Changing a nanobody against a bacterial thioredoxin

A tryptophan on a loop, just before the first active-site cysteine, was the most distinctive residue of this site on thioredoxin from a Lentisphaerota bacterium. All structures and binding outcomes here were computed, not measured.

Target sequence: MASIKEWDVKSFEEATASGVALVDFFAVWCGPCKMMMSVLEEAVAEFDESQVKVGKINIDECRELAVQYGIRTIPTFILFKDGQVADKLIGVQSRKALTNMIAGALE

Starting nanobody: EVQLQASGGGFVQPGGSLRLSCAASGSSGRIGSVGWFRQAPGKEREFVSAIISSGGTTSYYADSVKGRFTISRDNSKNTVYLQMNSLRAEDTATYYCAPLIERGGSVTIEYWGQGTQVTVSS

Modelled complex:
């Protein structure tokens, strides 16, 4: 069962280098980001750790990544496939939107 | 949208204090949630503190400034303040304030104007 890990720059780079990875960019002061945490946990639980690596990036602690990916609006969900950005969702999302995003990348 | 301007920077010795101000400019409305950010030469802009106005008032701080900096607001002056105590050389940076705009289930960080320079010299 996949779980959400908090990544730093190193672990982000390792996790997104290959395969399928989903990243939740957030901040601790962001209300919508808090709302989405439980939704993301439910969506991710539908997958195995071998299918997708899931992490969250605090944009205030990993500012370099926020700049690199142009993160000015949060929450932002970026899906990586084989080291490349494959899909992106911004703001509050349904569980189904997140599961469809992951499933699409596994095809 | 509210346009914000940071001011109050200056030169100070280590251990000293400064208070920065973030005020609305022009015909902008009431200041809502505000974030303070800083940028030292050759580094990325980093988060310092935020004051969130929804449903009450909640303040947040970066670990590097927690216990030394205090964010506050004065609604009568439509101004947010950052009180910086026990300043260190590593606090030297240009400081910016930006509105934190919540829309449609997301929050956008916008940057306005020139920042205010804070220099802490040992």
């Amino acid at each position: 069962m996949a779980s959400i890990k908090e990544w730093d720059v190193k672990s982000f780079e390792e996790a997104t280098a290959s395969g399928v990875a989903l990243v939740d960019f957030f901040a601790v002061w962001c209300g919508p980001c808090k709302m989405m945490m439980s939704v993301l946990e439910e969506a991710v639980a539908e997958f195995d750790e071998s299918q997708v690596k899931v992490g969250k990036i605090n944009i205030d602690e990993c500012r370099e990544l926020a700049v690199q990916y142009g993160i000015r609006t949060i929450p932002t969900f970026i899906l990586f496939k084989d080291g490349q950005v494959a899909d992106k969702l911004i703001g509050v999302q349904s569980r189904k939107a997140l599961t469809n995003m992951i499933a699409g990348a596994l095809e | 949208e509210v346009q914000l301007q940071a001011s109050g920077g200056g030169f100070v010795q280590p251990g000293g204090s400064l208070r920065l101000s973030c005020a609305a400019s022009g015909s902008s409305g009431r200041i809502g949630s505000v974030g303070w950010f800083r940028q030292a030469p050759g580094k990325e802009r980093e988060f310092v503190s935020a004051i969130i106005s929804s449903g009450g008032t909640t303040s947040y701080y970066a670990d590097s400034v927690k216990g030394r900096f205090t964010i506050s607001r004065d609604n009568s002056k439509n101004t947010v303040y950052l009180q910086m105590n026990s300043l260190r050389a590593e606090d030297t940076a240009t400081y910016y304030c930006a509105p934190l705009i919540e829309r449609g289930g997301s929050v956008t960080i916008e940057y306005w104007g020139q920042g205010t320079q804070v220099t802490v010299s040992s």

Numbering runs sequentially along each chain, not by an antibody scheme. At the start, the target's tryptophan, W29, lay against the binder's framework (F47, Y60), CDR2 (A50, I52) and CDR3 (L100, V107, I109). CDR3 also made backbone hydrogen bonds with target R72, I74 and V92. Below, changed residues are always the binder's, and their partners the target's.

Step 1 made two CDR3 changes, V107->E and Y111->W. V107 had rested against target W29, C30 and P32 while pairing backbones with I74, and Y111 had grazed R63 and R72. The variant came out far behind the start in the prediction, with no reliable binding position. Burying a carboxylate among nonpolar groups was a likely cost.

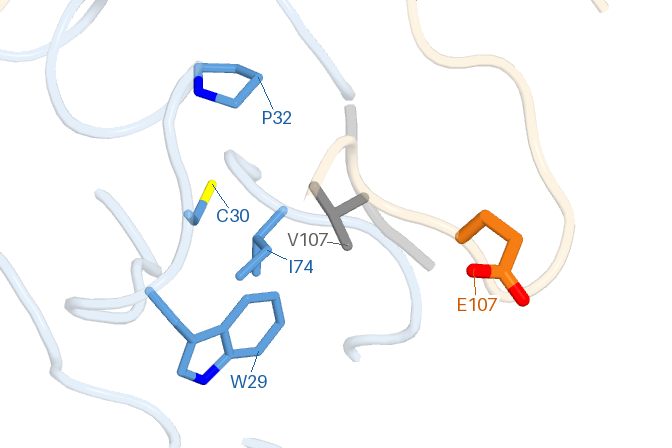
V107->E beside target W29, C30, P32 and I74, with the old side chain gray, the new one orange and target residues blue. Dashes in these pictures mark polar contacts in a single prediction; the text counts only contacts that most of the models share.

Step 2 combined I52->F, L100->G and G105->D. I52 and L100 had flanked W29, and G105 in CDR3 had hydrogen-bonded to the V92 backbone. The prediction put this far behind and could not place it. Stripping a side chain from beside W29 may have hurt, as may losing glycine's flexibility at 105.

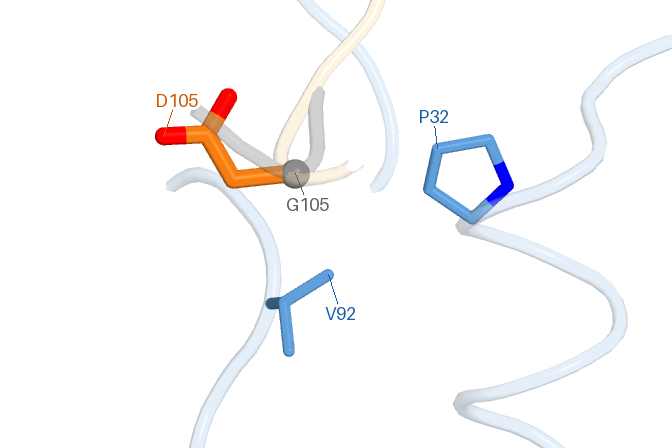
G105->D near target P32 and V92.

Step 3 tried S106->P and Y111->R in CDR3. The serine had brushed P32, T73, I74, P75 and G91, and the tyrosine R63 and R72. This fell far behind, without a dependable modelled complex. Proline may have distorted the loop, or the new arginine repelled the target's two.

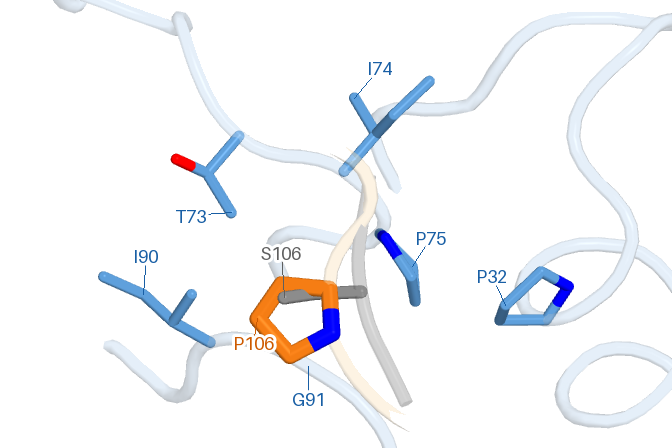
S106->P among target P32, T73, I74, P75 and G91.

Step 4 changed two neighbors of W29, with I52->Y and L100->I. It came out behind in the prediction. Both still touched W29, and Y52 hydrogen-bonded to its backbone, but binder E102 lost contact with target P32. The new shapes perhaps fitted less well despite the extra bond.

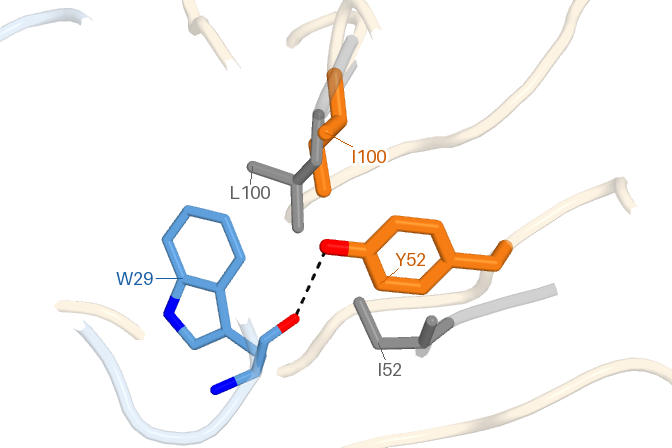
I52->Y and L100->I around target W29.

In step 5, L100->N replaced a W29 contact and S106->D a light touch around T73. The pair landed far behind in the prediction, its placement uncertain. A polar amide was probably a poor substitute for leucine against the indole ring.

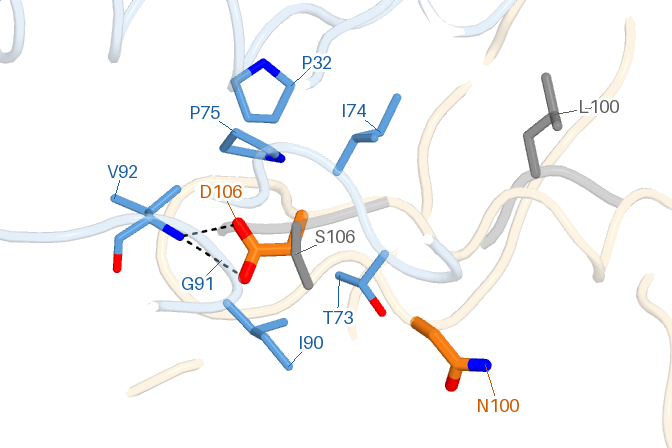
S106->D and L100->N, with target P32, T73, I74 and V92.

Step 6 paired I52->L, beside W29, with T108->A, where the CDR3 threonine had hydrogen-bonded to T73. The prediction left it far behind, with no convincing pose. Alanine lacks threonine's hydroxyl, a plausible cause, though leucine's different branching could also have mattered.

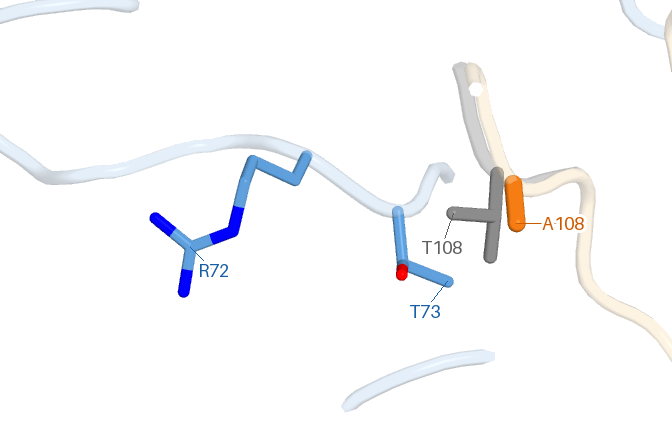
T108->A beside target R72 and T73.

Step 7 introduced S106->T and I109->Q. S106 had only skimmed the target, whereas I109 had leaned on W29 and paired backbones with R72. This came out far behind and could not be modelled confidently in place. Glutamine likely made the tryptophan's surroundings too polar.

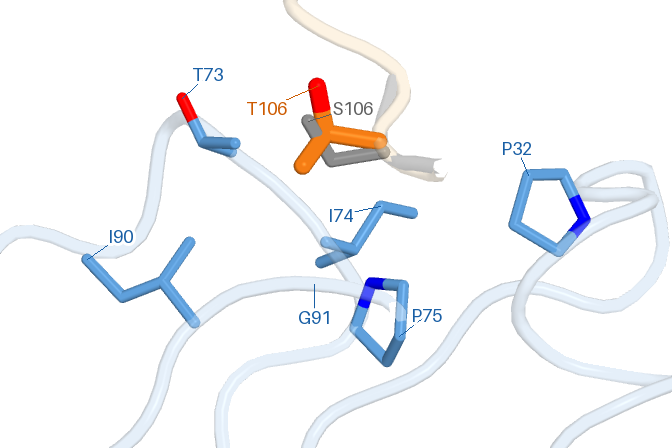
S106->T near target P32, T73, I74 and P75.

Step 8 made L100->S against W29 and E110->D in CDR3, where the glutamate had just reached R72. It trailed far behind in the prediction, with no settled position. Since aspartate kept the charge, lost hydrophobic bulk at 100 seemed the likelier cause.

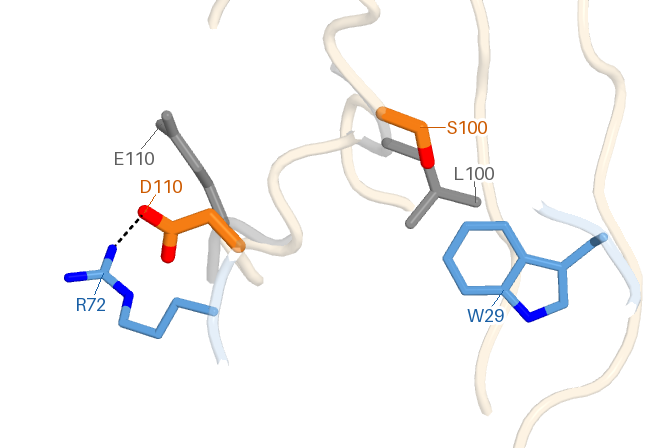
E110->D and L100->S, with target W29 and R72.

Step 9 brought I52->M next to W29 and S106->N at the serine's loose contact around T73. It came out ahead in the prediction and became the best design so far, carrying both changes forward. M52 kept the W29 contact and N106 settled against T73, although binder E102 left target P32. Flexible methionine may have suited the ring, or asparagine's longer reach may have helped.

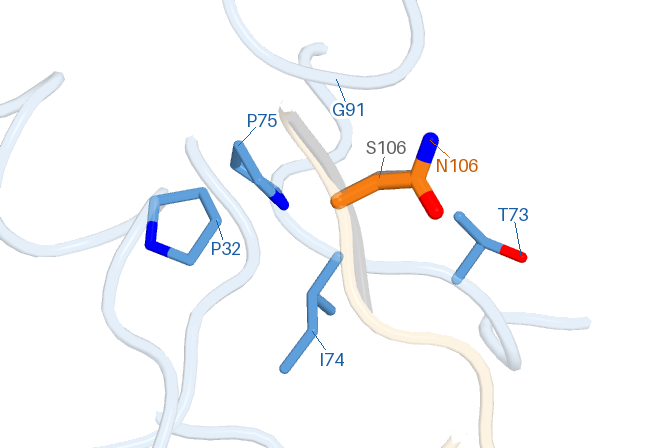
S106->N among target P32, T73, I74, P75 and G91.

Step 10 added G105->V and V107->I. These positions had bonded to the V92 and I74 backbones respectively, with V107 also tucked against W29, C30 and P32. The prediction ranked it far behind the best design so far and gave no trustworthy pose. Either position may have lacked room for more bulk.

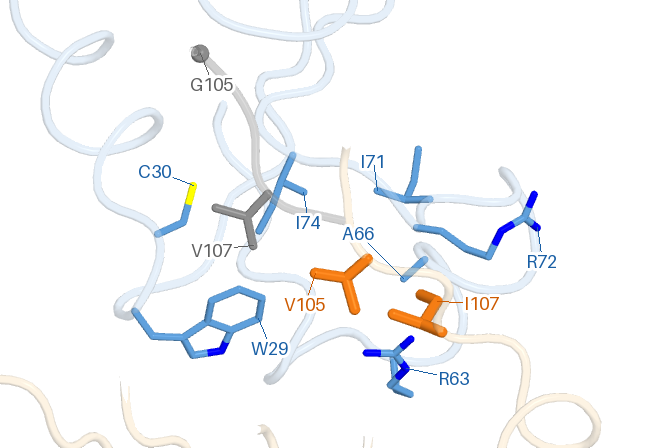
V107->I and G105->V laid onto the earlier design's pose, with target W29, C30, R72 and I74.

Step 11 tested V107->G, in that same niche, with T108->V at the hydrogen bond to T73. It finished far behind, and its modelled placement was unreliable. Glycine probably left a cavity, while valine kept threonine's shape without its hydroxyl.

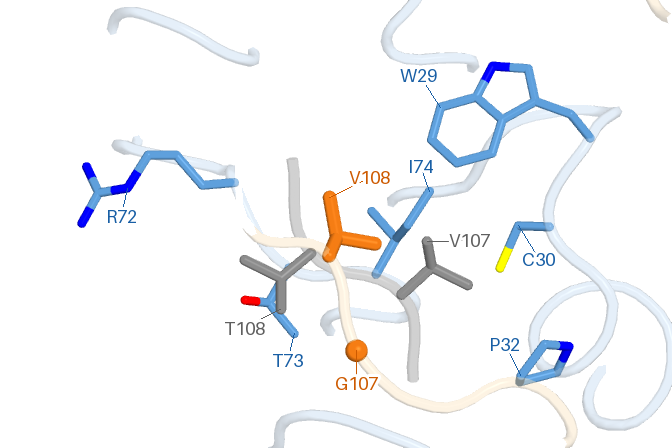
V107->G and T108->V laid onto the earlier design's pose, with target W29, C30, P32 and T73.

Step 12 combined G29->R in the binder's CDR1 with L100->F and Y111->Q. Only L100 had held a steady contact, with target W29. The trio came out ahead in the prediction and was kept. F100 lay against W29, binder R29 and Q111 had no steady partner, and binder Y60 lost a hydrogen bond to target K34. A broader aromatic surface on the tryptophan was the likeliest gain, though it was not tested alone.

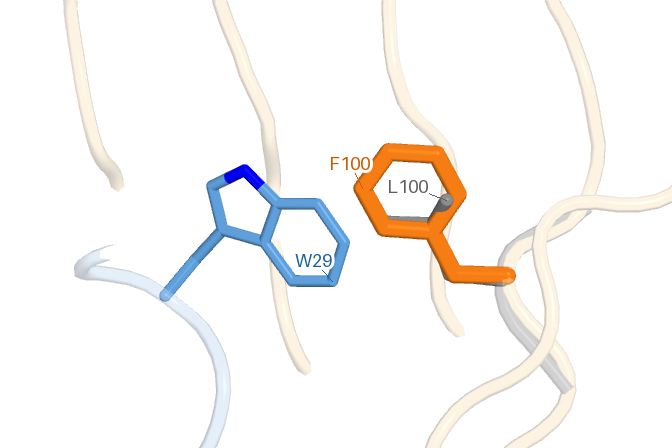
L100->F beside target W29.

Step 13 made V107->I and I109->L, both at W29 contacts, with backbone bonds to I74 and R72 respectively. The prediction placed it far behind. Both positions kept their contacts, but binder G105 lost its bond to target V92, while binder N106 bonded to that backbone and met G91. Small shape differences may have shifted the loop.

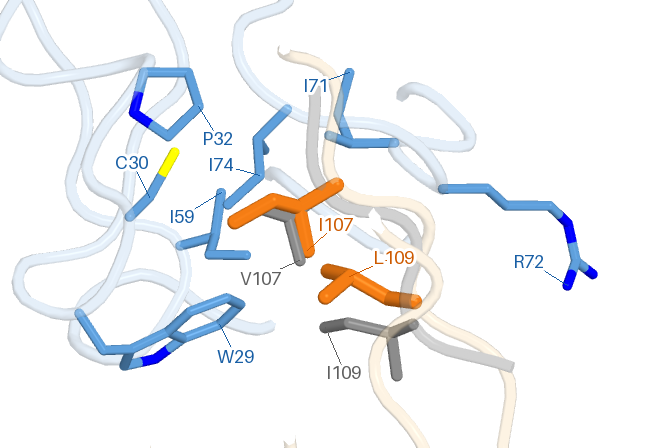
V107->I and I109->L, with target W29, C30, P32, R72 and I74.

Step 14 tried G104->P and E110->G, at CDR3 positions that had grazed P32 and R72 respectively. This came out ahead in the prediction and became the best design so far. P104 had no steady contact and G110 still only grazed R72, so contacts did not explain the gain. A more favorable loop shape was one possibility.

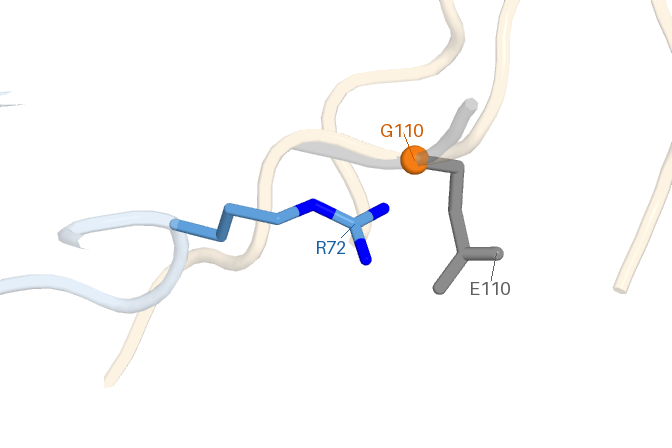
E110->G beside target R72.

Step 15 joined A50->W, G105->L and Q111->E. By then A50 only brushed W29 and Q111 brushed R72, while G105 bonded to V92. The variant dropped far behind in the prediction, with no clear pose. Large side chains replacing two tiny ones probably caused crowding.

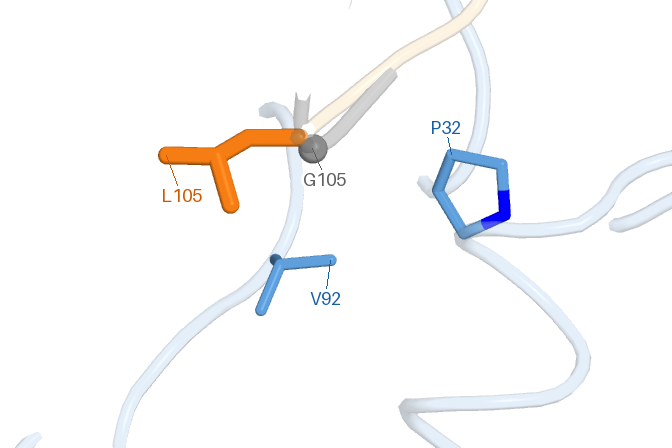
G105->L near target P32 and V92.

Step 16 made F100->L against W29 and G110->V at the edge of R72. The prediction put it behind. L100 still touched W29, V110 had no steady contact, and binder I109 lost one hydrogen bond to target R72. Less aromatic surface or a stiffer backbone at 110 could each have contributed.

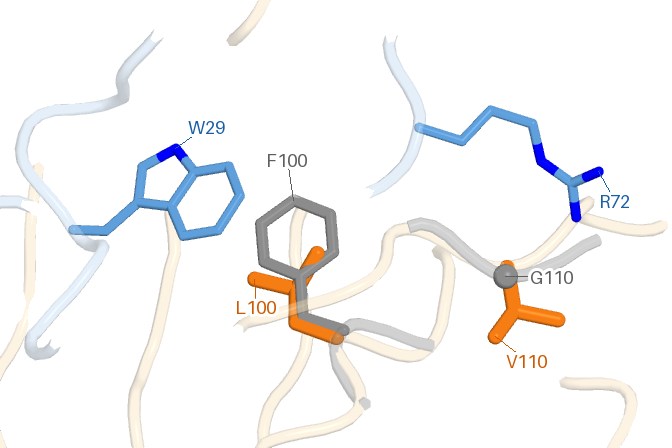
F100->L and G110->V, with target W29 and R72.

Step 17 paired A50->W with G110->Q, replacing light contacts with W29 and R72 respectively. It came out far behind, lacking a reliable modelled complex. As in step 15, a tryptophan at 50 may have taken space that the target's own tryptophan needed.

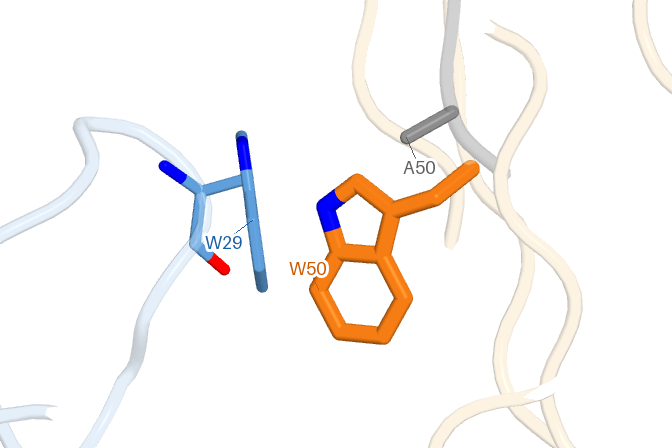
A50->W beside target W29.

Step 18 made A50->T, F100->T and V107->D. A50 had skimmed W29, F100 had pressed against it, and V107 had met W29, C30, P32 and the I74 backbone. The prediction left this far behind and could not seat it confidently. Three polar groups likely spoiled the nonpolar lining around W29.

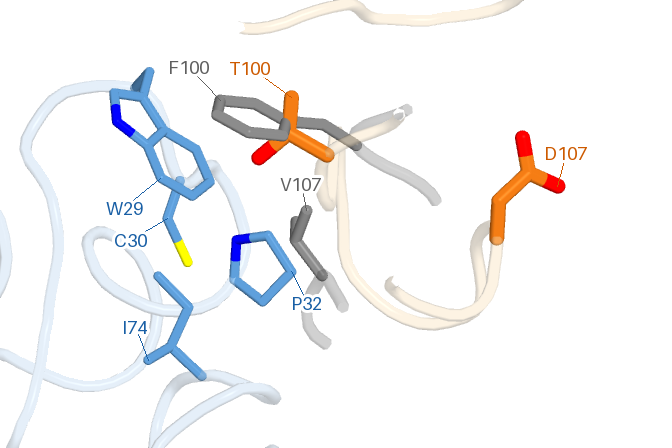
V107->D and F100->T laid onto the earlier design's pose, with target W29, C30, P32 and I74.

Step 19 used F100->S and I109->V, both W29 contacts, with I109 also bonded to R72. It came out far behind in the prediction. V109 kept W29 and its backbone pairing, but S100 hardly reached the ring, and binder V107 lost target C30. Binder F47 and T108 gained contacts with V28 and R72 respectively, while binder R45 neared the like-charged target R63. Smaller side chains probably loosened the fit and let the binder shift.

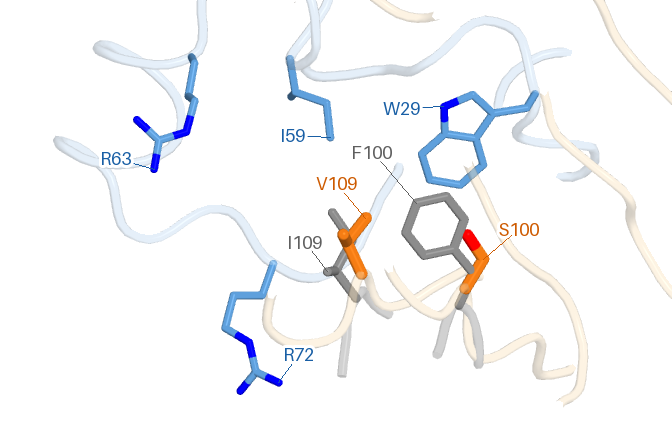
I109->V and F100->S, with target W29, I59, R63 and R72.

The best design overall came from step 14 and carried G29->R, I52->M, L100->F, G104->P, S106->N, E110->G and Y111->Q. It came out far ahead of the start in the prediction, with a confidently modelled interface.

Final nanobody: EVQLQASGGGFVQPGGSLRLSCAASGSSRRIGSVGWFRQAPGKEREFVSAIMSSGGTTSYYADSVKGRFTISRDNSKNTVYLQMNSLRAEDTATYYCAPFIERPGNVTIGQWGQGTQVTVSS

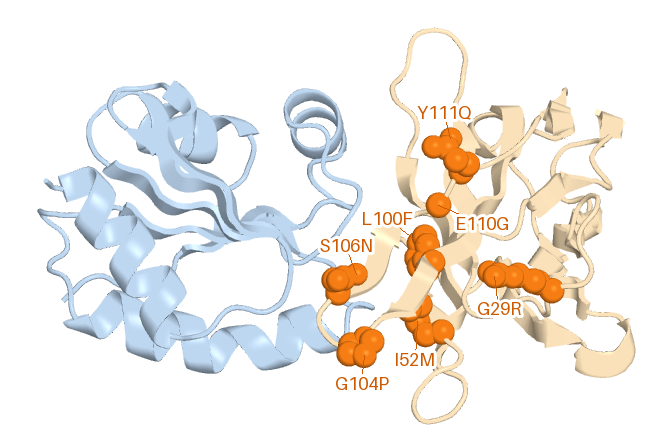
The whole final complex, with the target pale blue, the binder pale orange and side chains that differ from the start as orange spheres.

The predictions favored a binder that enclosed target W29 in hydrophobic side chains: aromatics at 47, 60 and 100, methionine at 52, valine at 107 and isoleucine at 109, with a small alanine at 50. They also favored a CDR3 whose G105, V107 and I109 paired backbones with target V92, I74 and R72, while polar N106 and T108 met target T73. Proline at 104 and glycine at 110 suited that arrangement.

Because changes always came in groups, these preferences remained inferences. The things to avoid were small or polar residues at 100, bulk at 50 or 105, loss of the hydroxyl at 108, and replacements at 107 or 109, where even variants with conservative changes came out far behind in the prediction.